# Fitting a nanobody to a helical face of a minor capsid protein

How does a binder grip a surface where greasy and water-loving groups sit side by side? This site on the minor capsid protein of Salinicoccus roseus is largely helical, with aromatic rings and leucines set among amides, hydroxyls and acids. A nanobody has to cover the nonpolar parts without stranding the polar ones away from a hydrogen-bonding partner.

The target sequence, which may be one domain of the protein: MFVESLVNHINANTDLNVSMNIRTEDSVLLRIAPSSPDPFNMDMQHSKNFSFQILTKHSNQFLAYSWIEQISQLLHGLSYSDIQDDDYNLIVLEETTSPNFVETNSSNQHIYTAIYNAEIIRK

The starting nanobody: QVQLVETGGGLVQAGGSLRLSCAASGNIFSNLDFGWYRQAPGKQRELVAAITRKGDTFYADSVQGRFTISRDNAKNAVYLQMNSLTPEDTAVYFCNALIFTRGRRPRIQMYWGQGTQVTVSS

In silico complex, binder last:
Amino acid sequence: MFVESLVNHINANTDLNVSMNIRTEDSVLLRIAPSSPDPFNMDMQHSKNFSFQILTKHSNQFLAYSWIEQISQLLHGLSYSDIQDDDYNLIVLEETTSPNFVETNSSNQHIYTAIYNAEIIRK
Amino acid sequence: QVQLVETGGGLVQAGGSLRLSCAASGNIFSNLDFGWYRQAPGKQRELVAAITRKGDTFYADSVQGRFTISRDNAKNAVYLQMNSLTPEDTAVYFCNALIFTRGRRPRIQMYWGQGTQVTVSS
């Protein structure tokens, strides 16, 4: 799946360990966010849009913040051809929600998030 | 590259106040995020307070309402005002600075000061 290629790219180009699995310890999660159908777009050209969310959580709030900012800086500087995927090329990546604080959970972990929209096209 | 020098530590009685200062070298001060950490004997170093380059602040629960972090970009300095001190605040206090390295592979680069002792007597 293309999203796995994106996770692999982030992990290859930061000192972070991004996972798609929810974990109880201090961690970085990437998950696919729900997206609405485009009511005015007939996708005749094999392009696809999806949204994904990055969540960082850490008992040290400064680290939770710095992790989400590091990912945001990587994605803003991204050359789209750097994402290696067998089936798709990335053609648009947009940060639709910039890094922001979400909450402190009951385990005293501080949570930050950012949301992105990606457009990919079949090779 | 960045050098951090802490001052303002010392001995103070419980209920007293101290103000710690952290002077940062170089002309990149406005690009840095800063944290104050502390380490008591036999304990792990813990975050006390942090301030981002945009001025957002974070505090540990144990110091919320008693400590205030601030920055002065004109003086290249970060401050920690510590009020209502208790013996549990006794520790070495460290200034930390954080910047992201530039390029296609950003890394978190951290710089640490040598620390300043704070001792709170009962």

Residues are numbered sequentially along each chain, not by an antibody scheme. Every structure and outcome here is a computed prediction, presumably sensible but never measured.

## 1. Valine in place of Pro106

Valine in place of Pro106, in the binder's CDR3 loop, makes the modelled interaction stronger. The proline rests against target Leu74 and hydrogen-bonds through its backbone to target Gln70. Valine keeps both contacts, reaches target Gln73 and adds a backbone-to-backbone hydrogen bond with target Asn13, although binder Arg104 loses its salt bridge to target Asp82.

Unlike proline, valine has a backbone NH to donate, which may explain the gain. This design becomes the parent sequence, on which further changes are made and judged.

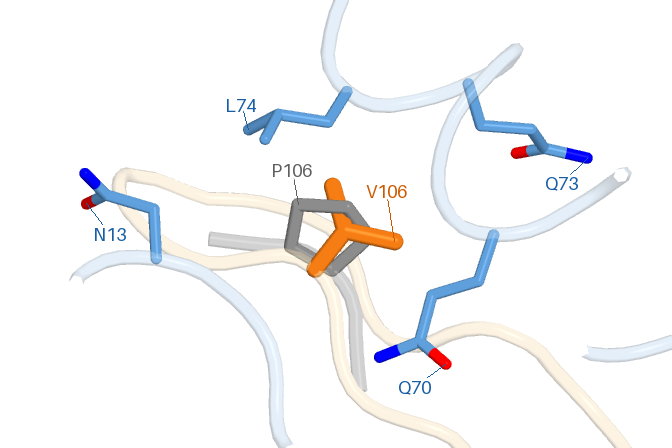
Valine (orange) in place of Pro106 (gray), with target Asn13, Gln70, Gln73 and Leu74 in blue. Dashes in these pictures mark polar contacts in a single prediction; the text counts only contacts that most of the models share.

## 2. Isoleucine in place of Leu98

With isoleucine in place of Leu98 in CDR3, the score is essentially unchanged. Either isomer lies against target Phe62, and a new backbone hydrogen bond from binder Ile108 to target Asp15 brings no clear benefit. The parent sequence keeps leucine.

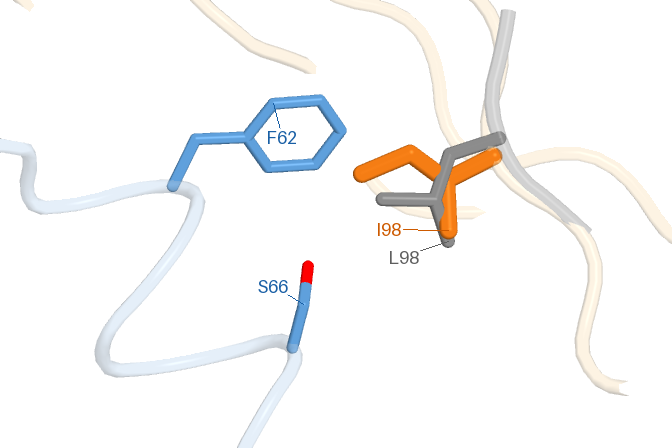
Isoleucine in place of Leu98, with target Phe62 and Ser66.

## 3. Phenylalanine in place of Asn96

Phenylalanine in place of Asn96, at the base of CDR3, is far inferior by the score. The asparagine only grazes target Phe62, while the new ring presses against it. However, binder Tyr37 loses its hydrogen bond to target Asn60, and binder Asp33 and Phe100 come away from target Phe62 and Ser66, respectively. The added bulk probably displaces its neighbours, and the change is dropped.

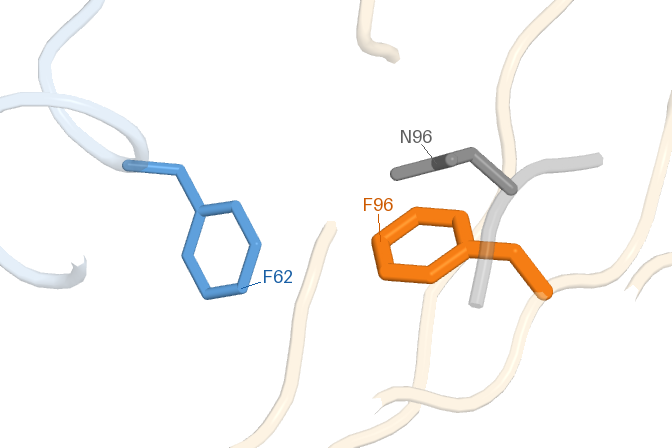
Phenylalanine in place of Asn96, with target Phe62.

## 4. Isoleucine in place of Met110

The modelled interaction gets much weaker with isoleucine in place of Met110 in CDR3. Methionine just brushes target Leu63, whereas isoleucine finds no lasting contact, and binder Phe100 slips off target Ser66. These small differences do not explain so large a drop. Methionine stays.

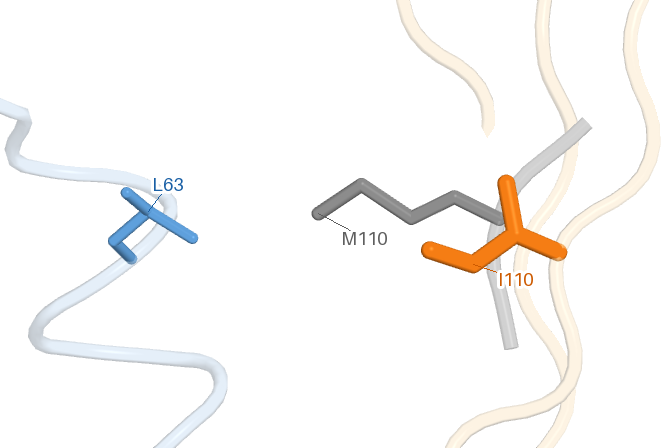
Isoleucine in place of Met110, with target Leu63.

## 5. Phenylalanine in place of Asp33

Putting phenylalanine in place of Asp33, in CDR1, greatly weakens the modelled interaction. In the parent sequence the aspartate touches target Phe62, and the ring extends this to Tyr65, Ser66 and Glu69. But the nanobody shifts, gaining contacts with target Asn13, Gln70 and Gln73 while losing the hydrogen bond from binder Tyr37 to target Asn60, along with CDR2 contacts to target Gln61 and Tyr65.

The ring seems to fit only by moving the binder into a less favorable position. Aspartate is retained.

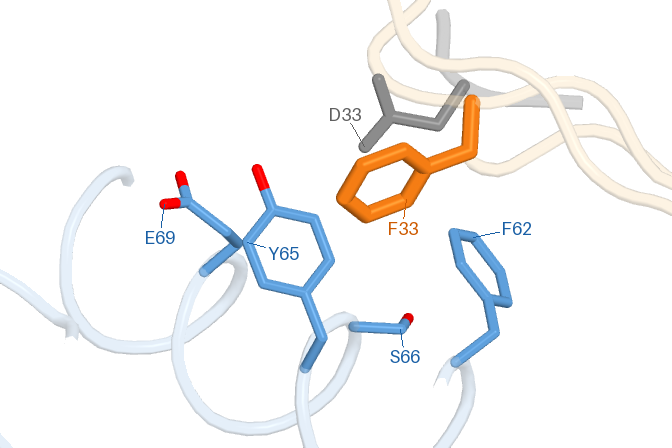
Phenylalanine in place of Asp33, with the old binder laid onto the new pose beside target Phe62, Tyr65, Ser66 and Glu69.

## 6. Tyrosine in place of Phe100

Tyrosine in place of Phe100 in CDR3 scores about level with the parent sequence. Both rings lie along target Ser66, Glu69, Gln70 and Gln73, so the added hydroxyl appears tolerated. Binder Arg53 gains a salt bridge to target Glu69 without evident reward, and the change is not kept.

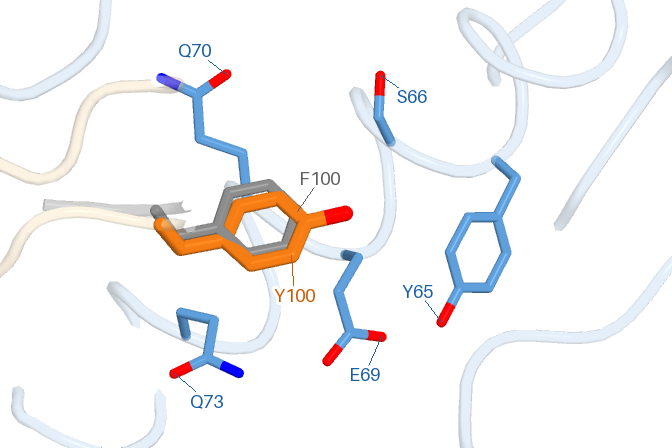
Tyrosine in place of Phe100, with target Tyr65, Ser66, Glu69, Gln70 and Gln73.

## 7. Phenylalanine in place of Arg102

A design with phenylalanine in place of Arg102 is inferior by the score. This CDR3 arginine hydrogen-bonds to target Gln73, while the ring merely leans on it. The glutamine's amide probably prefers a polar partner, and arginine remains.

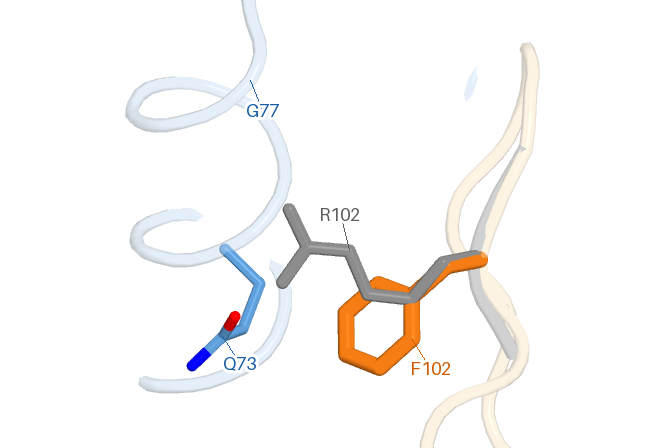
Phenylalanine in place of Arg102, with target Gln73 and Gly77.

## 8. Isoleucine in place of Phe58

Isoleucine in place of Phe58, in CDR2, is superior by the score. It holds on to target Gln61 and Phe62 but gives up the ring's contact with target Tyr65. Over in CDR3, binder Arg102 and Arg105 gain hydrogen bonds to the target backbone at Gln73 and Thr14, respectively.

A smaller side chain that is still nonpolar may let the whole nanobody settle more comfortably. Ile58 joins Val106 in the parent sequence.

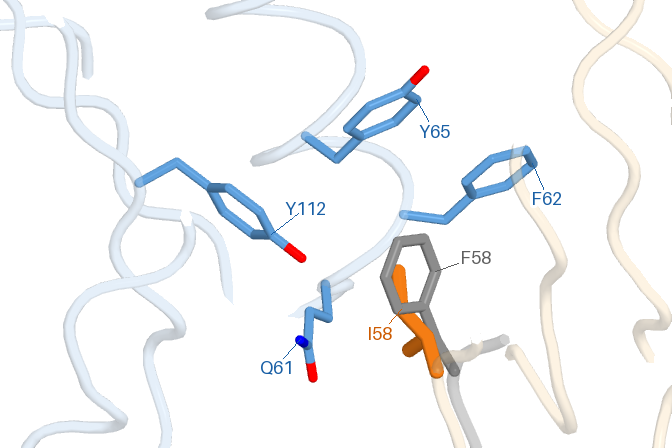
Isoleucine in place of Phe58, with target Gln61, Phe62, Tyr65 and Tyr112.

## 9. Isoleucine in place of Leu98

On the new parent sequence, isoleucine in place of Leu98 leaves the modelled interaction about as strong as before. Contact with target Phe62 persists, and the loss of the newly gained hydrogen bonds from binder Arg102 and Arg105 hardly registers. That suggests those bonds alone do not account for the previous gain. Leucine stays.

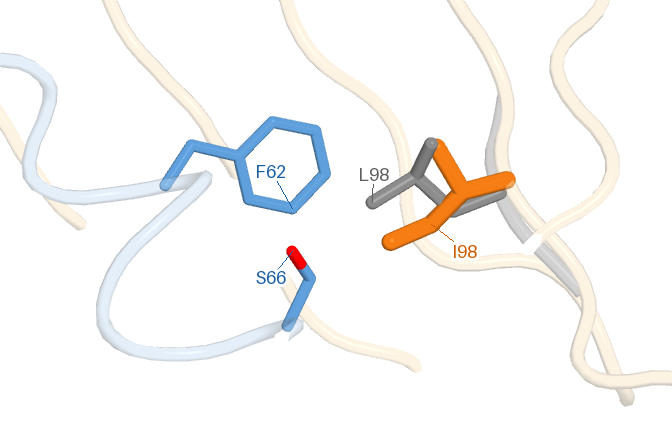
Isoleucine in place of Leu98, shown beside target Phe62 and Ser66.

## 10. Histidine in place of Ile58

Histidine in place of Ile58 is far inferior by the score. Where isoleucine sits against target Gln61 and Phe62, the histidine design cannot be placed on the target with any certainty, so there are no new contacts to interpret. A polar ring may be a poor neighbour for target Phe62. The change is discarded.

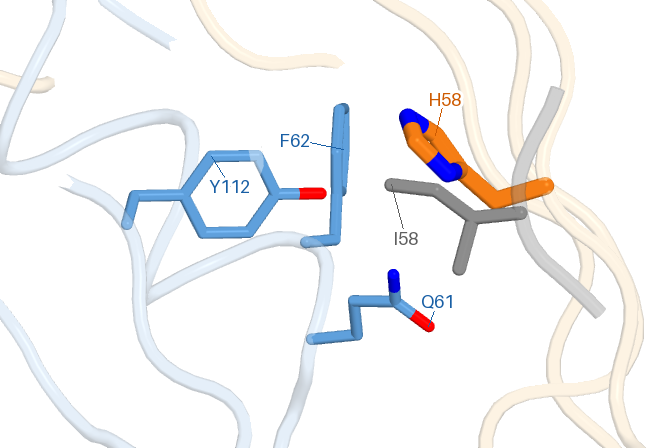
Histidine in place of Ile58, with target Gln61, Phe62 and Tyr112.

## 11. Threonine in place of Phe100

The modelled interaction gets weaker with threonine in place of Phe100. The short side chain still meets target Gln70 and Gln73 but no longer reaches Ser66 or Glu69. Binder Arg104 regains its salt bridge to target Asp82, while binder Arg102 and Arg105 lose their bonds to the target backbone at Gln73 and Thr14.

Since tyrosine is tolerated here, a broad ring spanning successive helical turns is probably what matters. Phenylalanine remains.

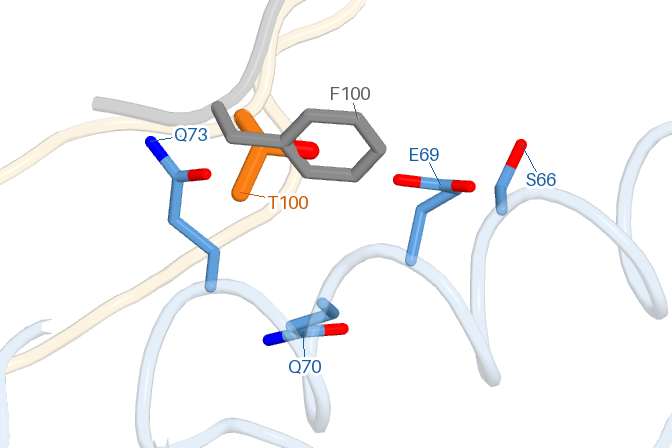
Threonine in place of Phe100, with target Ser66, Glu69, Gln70 and Gln73.

## 12. Asparagine in place of Arg105

Asparagine in place of Arg105, in CDR3, makes no real difference to the score. Arginine hydrogen-bonds to the target backbone at Ala12 and Thr14, touches Asn13 and forms a salt bridge with Asp15. Asparagine keeps only the Asn13 contact, and binder Arg102 loses its bond to the backbone of target Gln73. New contacts from binder Arg107 and Ile108 to target Asp15 may compensate. The parent sequence stands.

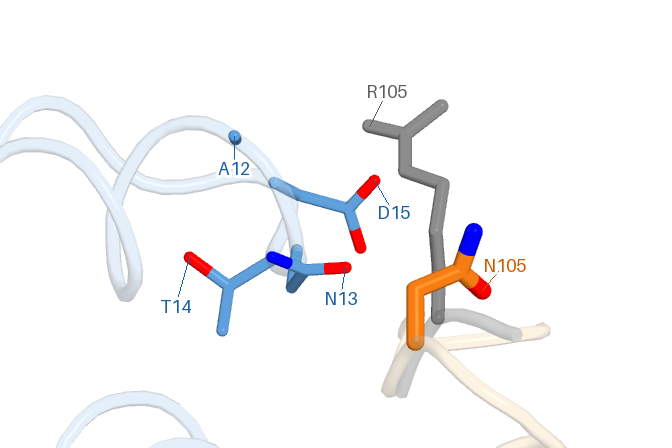
Asparagine in place of Arg105, with target Ala12, Asn13, Thr14 and Asp15.

## 13. Tyrosine in place of Ile58

With tyrosine in place of Ile58, the modelled interaction gets much weaker. Isoleucine's fit against target Gln61 and Phe62 gives way to a complex with no reliable arrangement. Phenylalanine, nearly as large, does give a defined complex, so the polarity shared by tyrosine and histidine is a likelier cause than size alone. Isoleucine is kept.

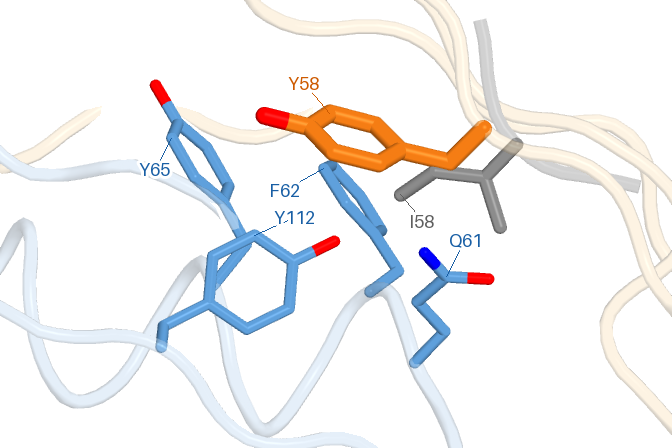
Tyrosine in place of Ile58, with target Gln61, Phe62, Tyr65 and Tyr112.

## 14. Arginine in place of Asn96

By the score, arginine in place of Asn96 is far inferior. It trades a faint touch on target Phe62 for no stable contact. In the binder's framework, Tyr37 lets go of target Asn60 and Phe62, and Leu47 also leaves target Asn60. A new salt bridge from binder Arg107 to target Asp15 does not make up for this.

Both large replacements at position 96 disturb binder Tyr37, which suggests limited room. Asparagine stays.

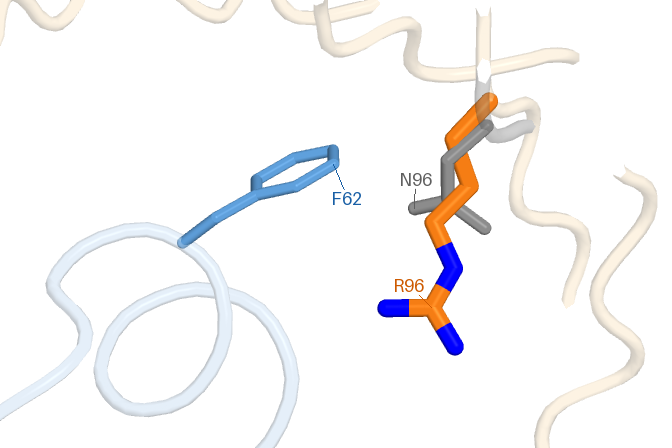
Arginine in place of Asn96, with target Phe62.

## 15. Lysine in place of Arg107

The score holds steady with lysine in place of Arg107. At this CDR3 position both side chains carry a positive charge and only skim target Gln70, so the interface hardly changes. The parent sequence keeps arginine.

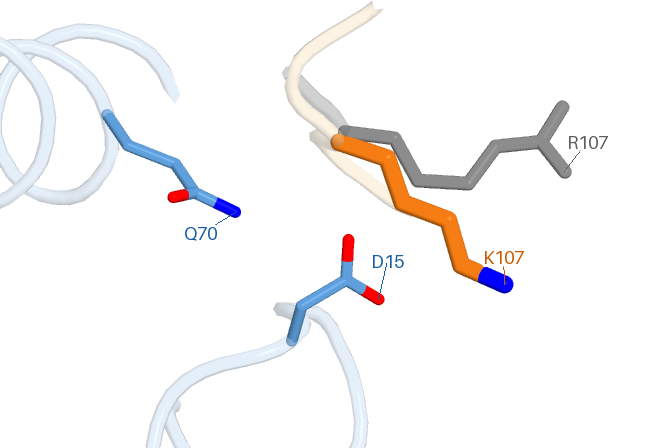
Lysine in place of Arg107, with target Asp15 and Gln70.

## 16. Glycine in place of Asp33

Glycine in place of Asp33 leaves the modelled interaction much the same. Aspartate contacts target Phe62 and Tyr65 and hydrogen-bonds to the latter, while glycine scarcely reaches Phe62. Binder Tyr37 and Phe100 also lose some packing. Perhaps offsetting this, the backbone of binder Leu32 bonds to target Tyr65, and binder Met110 settles against target Leu63. The change is not carried forward.

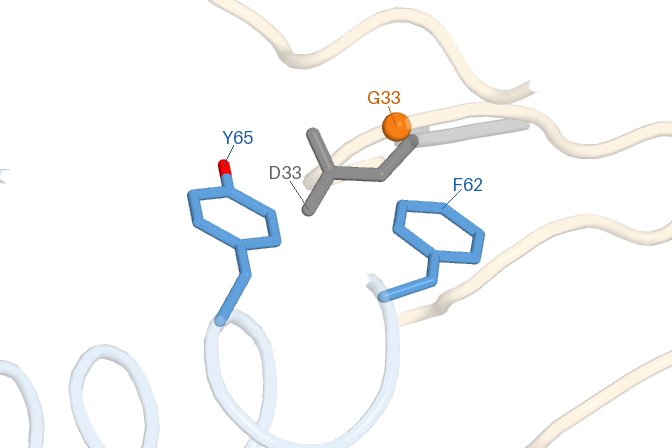
Glycine in place of Asp33, with target Phe62 and Tyr65.

## What this target wants from a binder

The best design overall carries valine in place of Pro106 and isoleucine in place of Phe58. It is superior to the start by the score, and its interface is predicted with confidence.

Its sequence: QVQLVETGGGLVQAGGSLRLSCAASGNIFSNLDFGWYRQAPGKQRELVAAITRKGDTIYADSVQGRFTISRDNAKNAVYLQMNSLTPEDTAVYFCNALIFTRGRRVRIQMYWGQGTQVTVSS

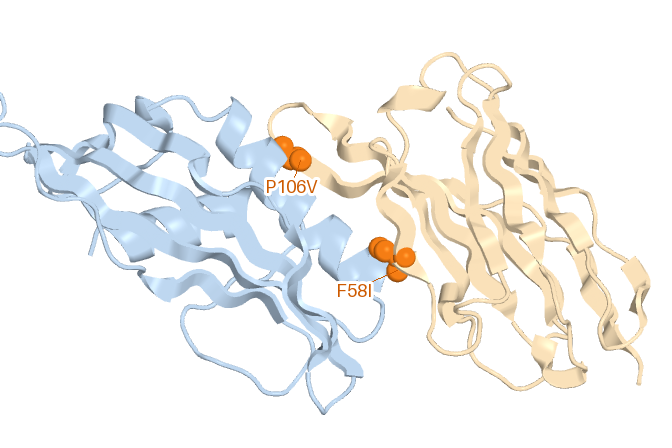
The final complex, with the target in pale blue, the binder in pale orange and the changed side chains, Ile58 and Val106, as orange spheres.

The predictions favor a mostly nonpolar cradle for target Phe62, formed by binder Tyr37, Leu47, Ala50, Ile58 and Leu98, with Tyr37 also hydrogen-bonding to target Asn60. Binder position 58 does best with a compact hydrophobic side chain, and position 98 accepts leucine or isoleucine.

Farther along the helix, they favor an aromatic ring at binder position 100 and a hydrogen-bonding side chain such as arginine at 102. At 106 they prefer valine, which packs against the helix while its backbone pairs with target Asn13. Binder positions 33, 105 and 107 tolerate glycine, asparagine and lysine, respectively.

The predictions argue against bulk at binder positions 33 and 96, polar rings at 58, threonine at 100 and isoleucine at 110. On this surface, extra local contact appears to be a poor trade when it unseats the rest of the nanobody.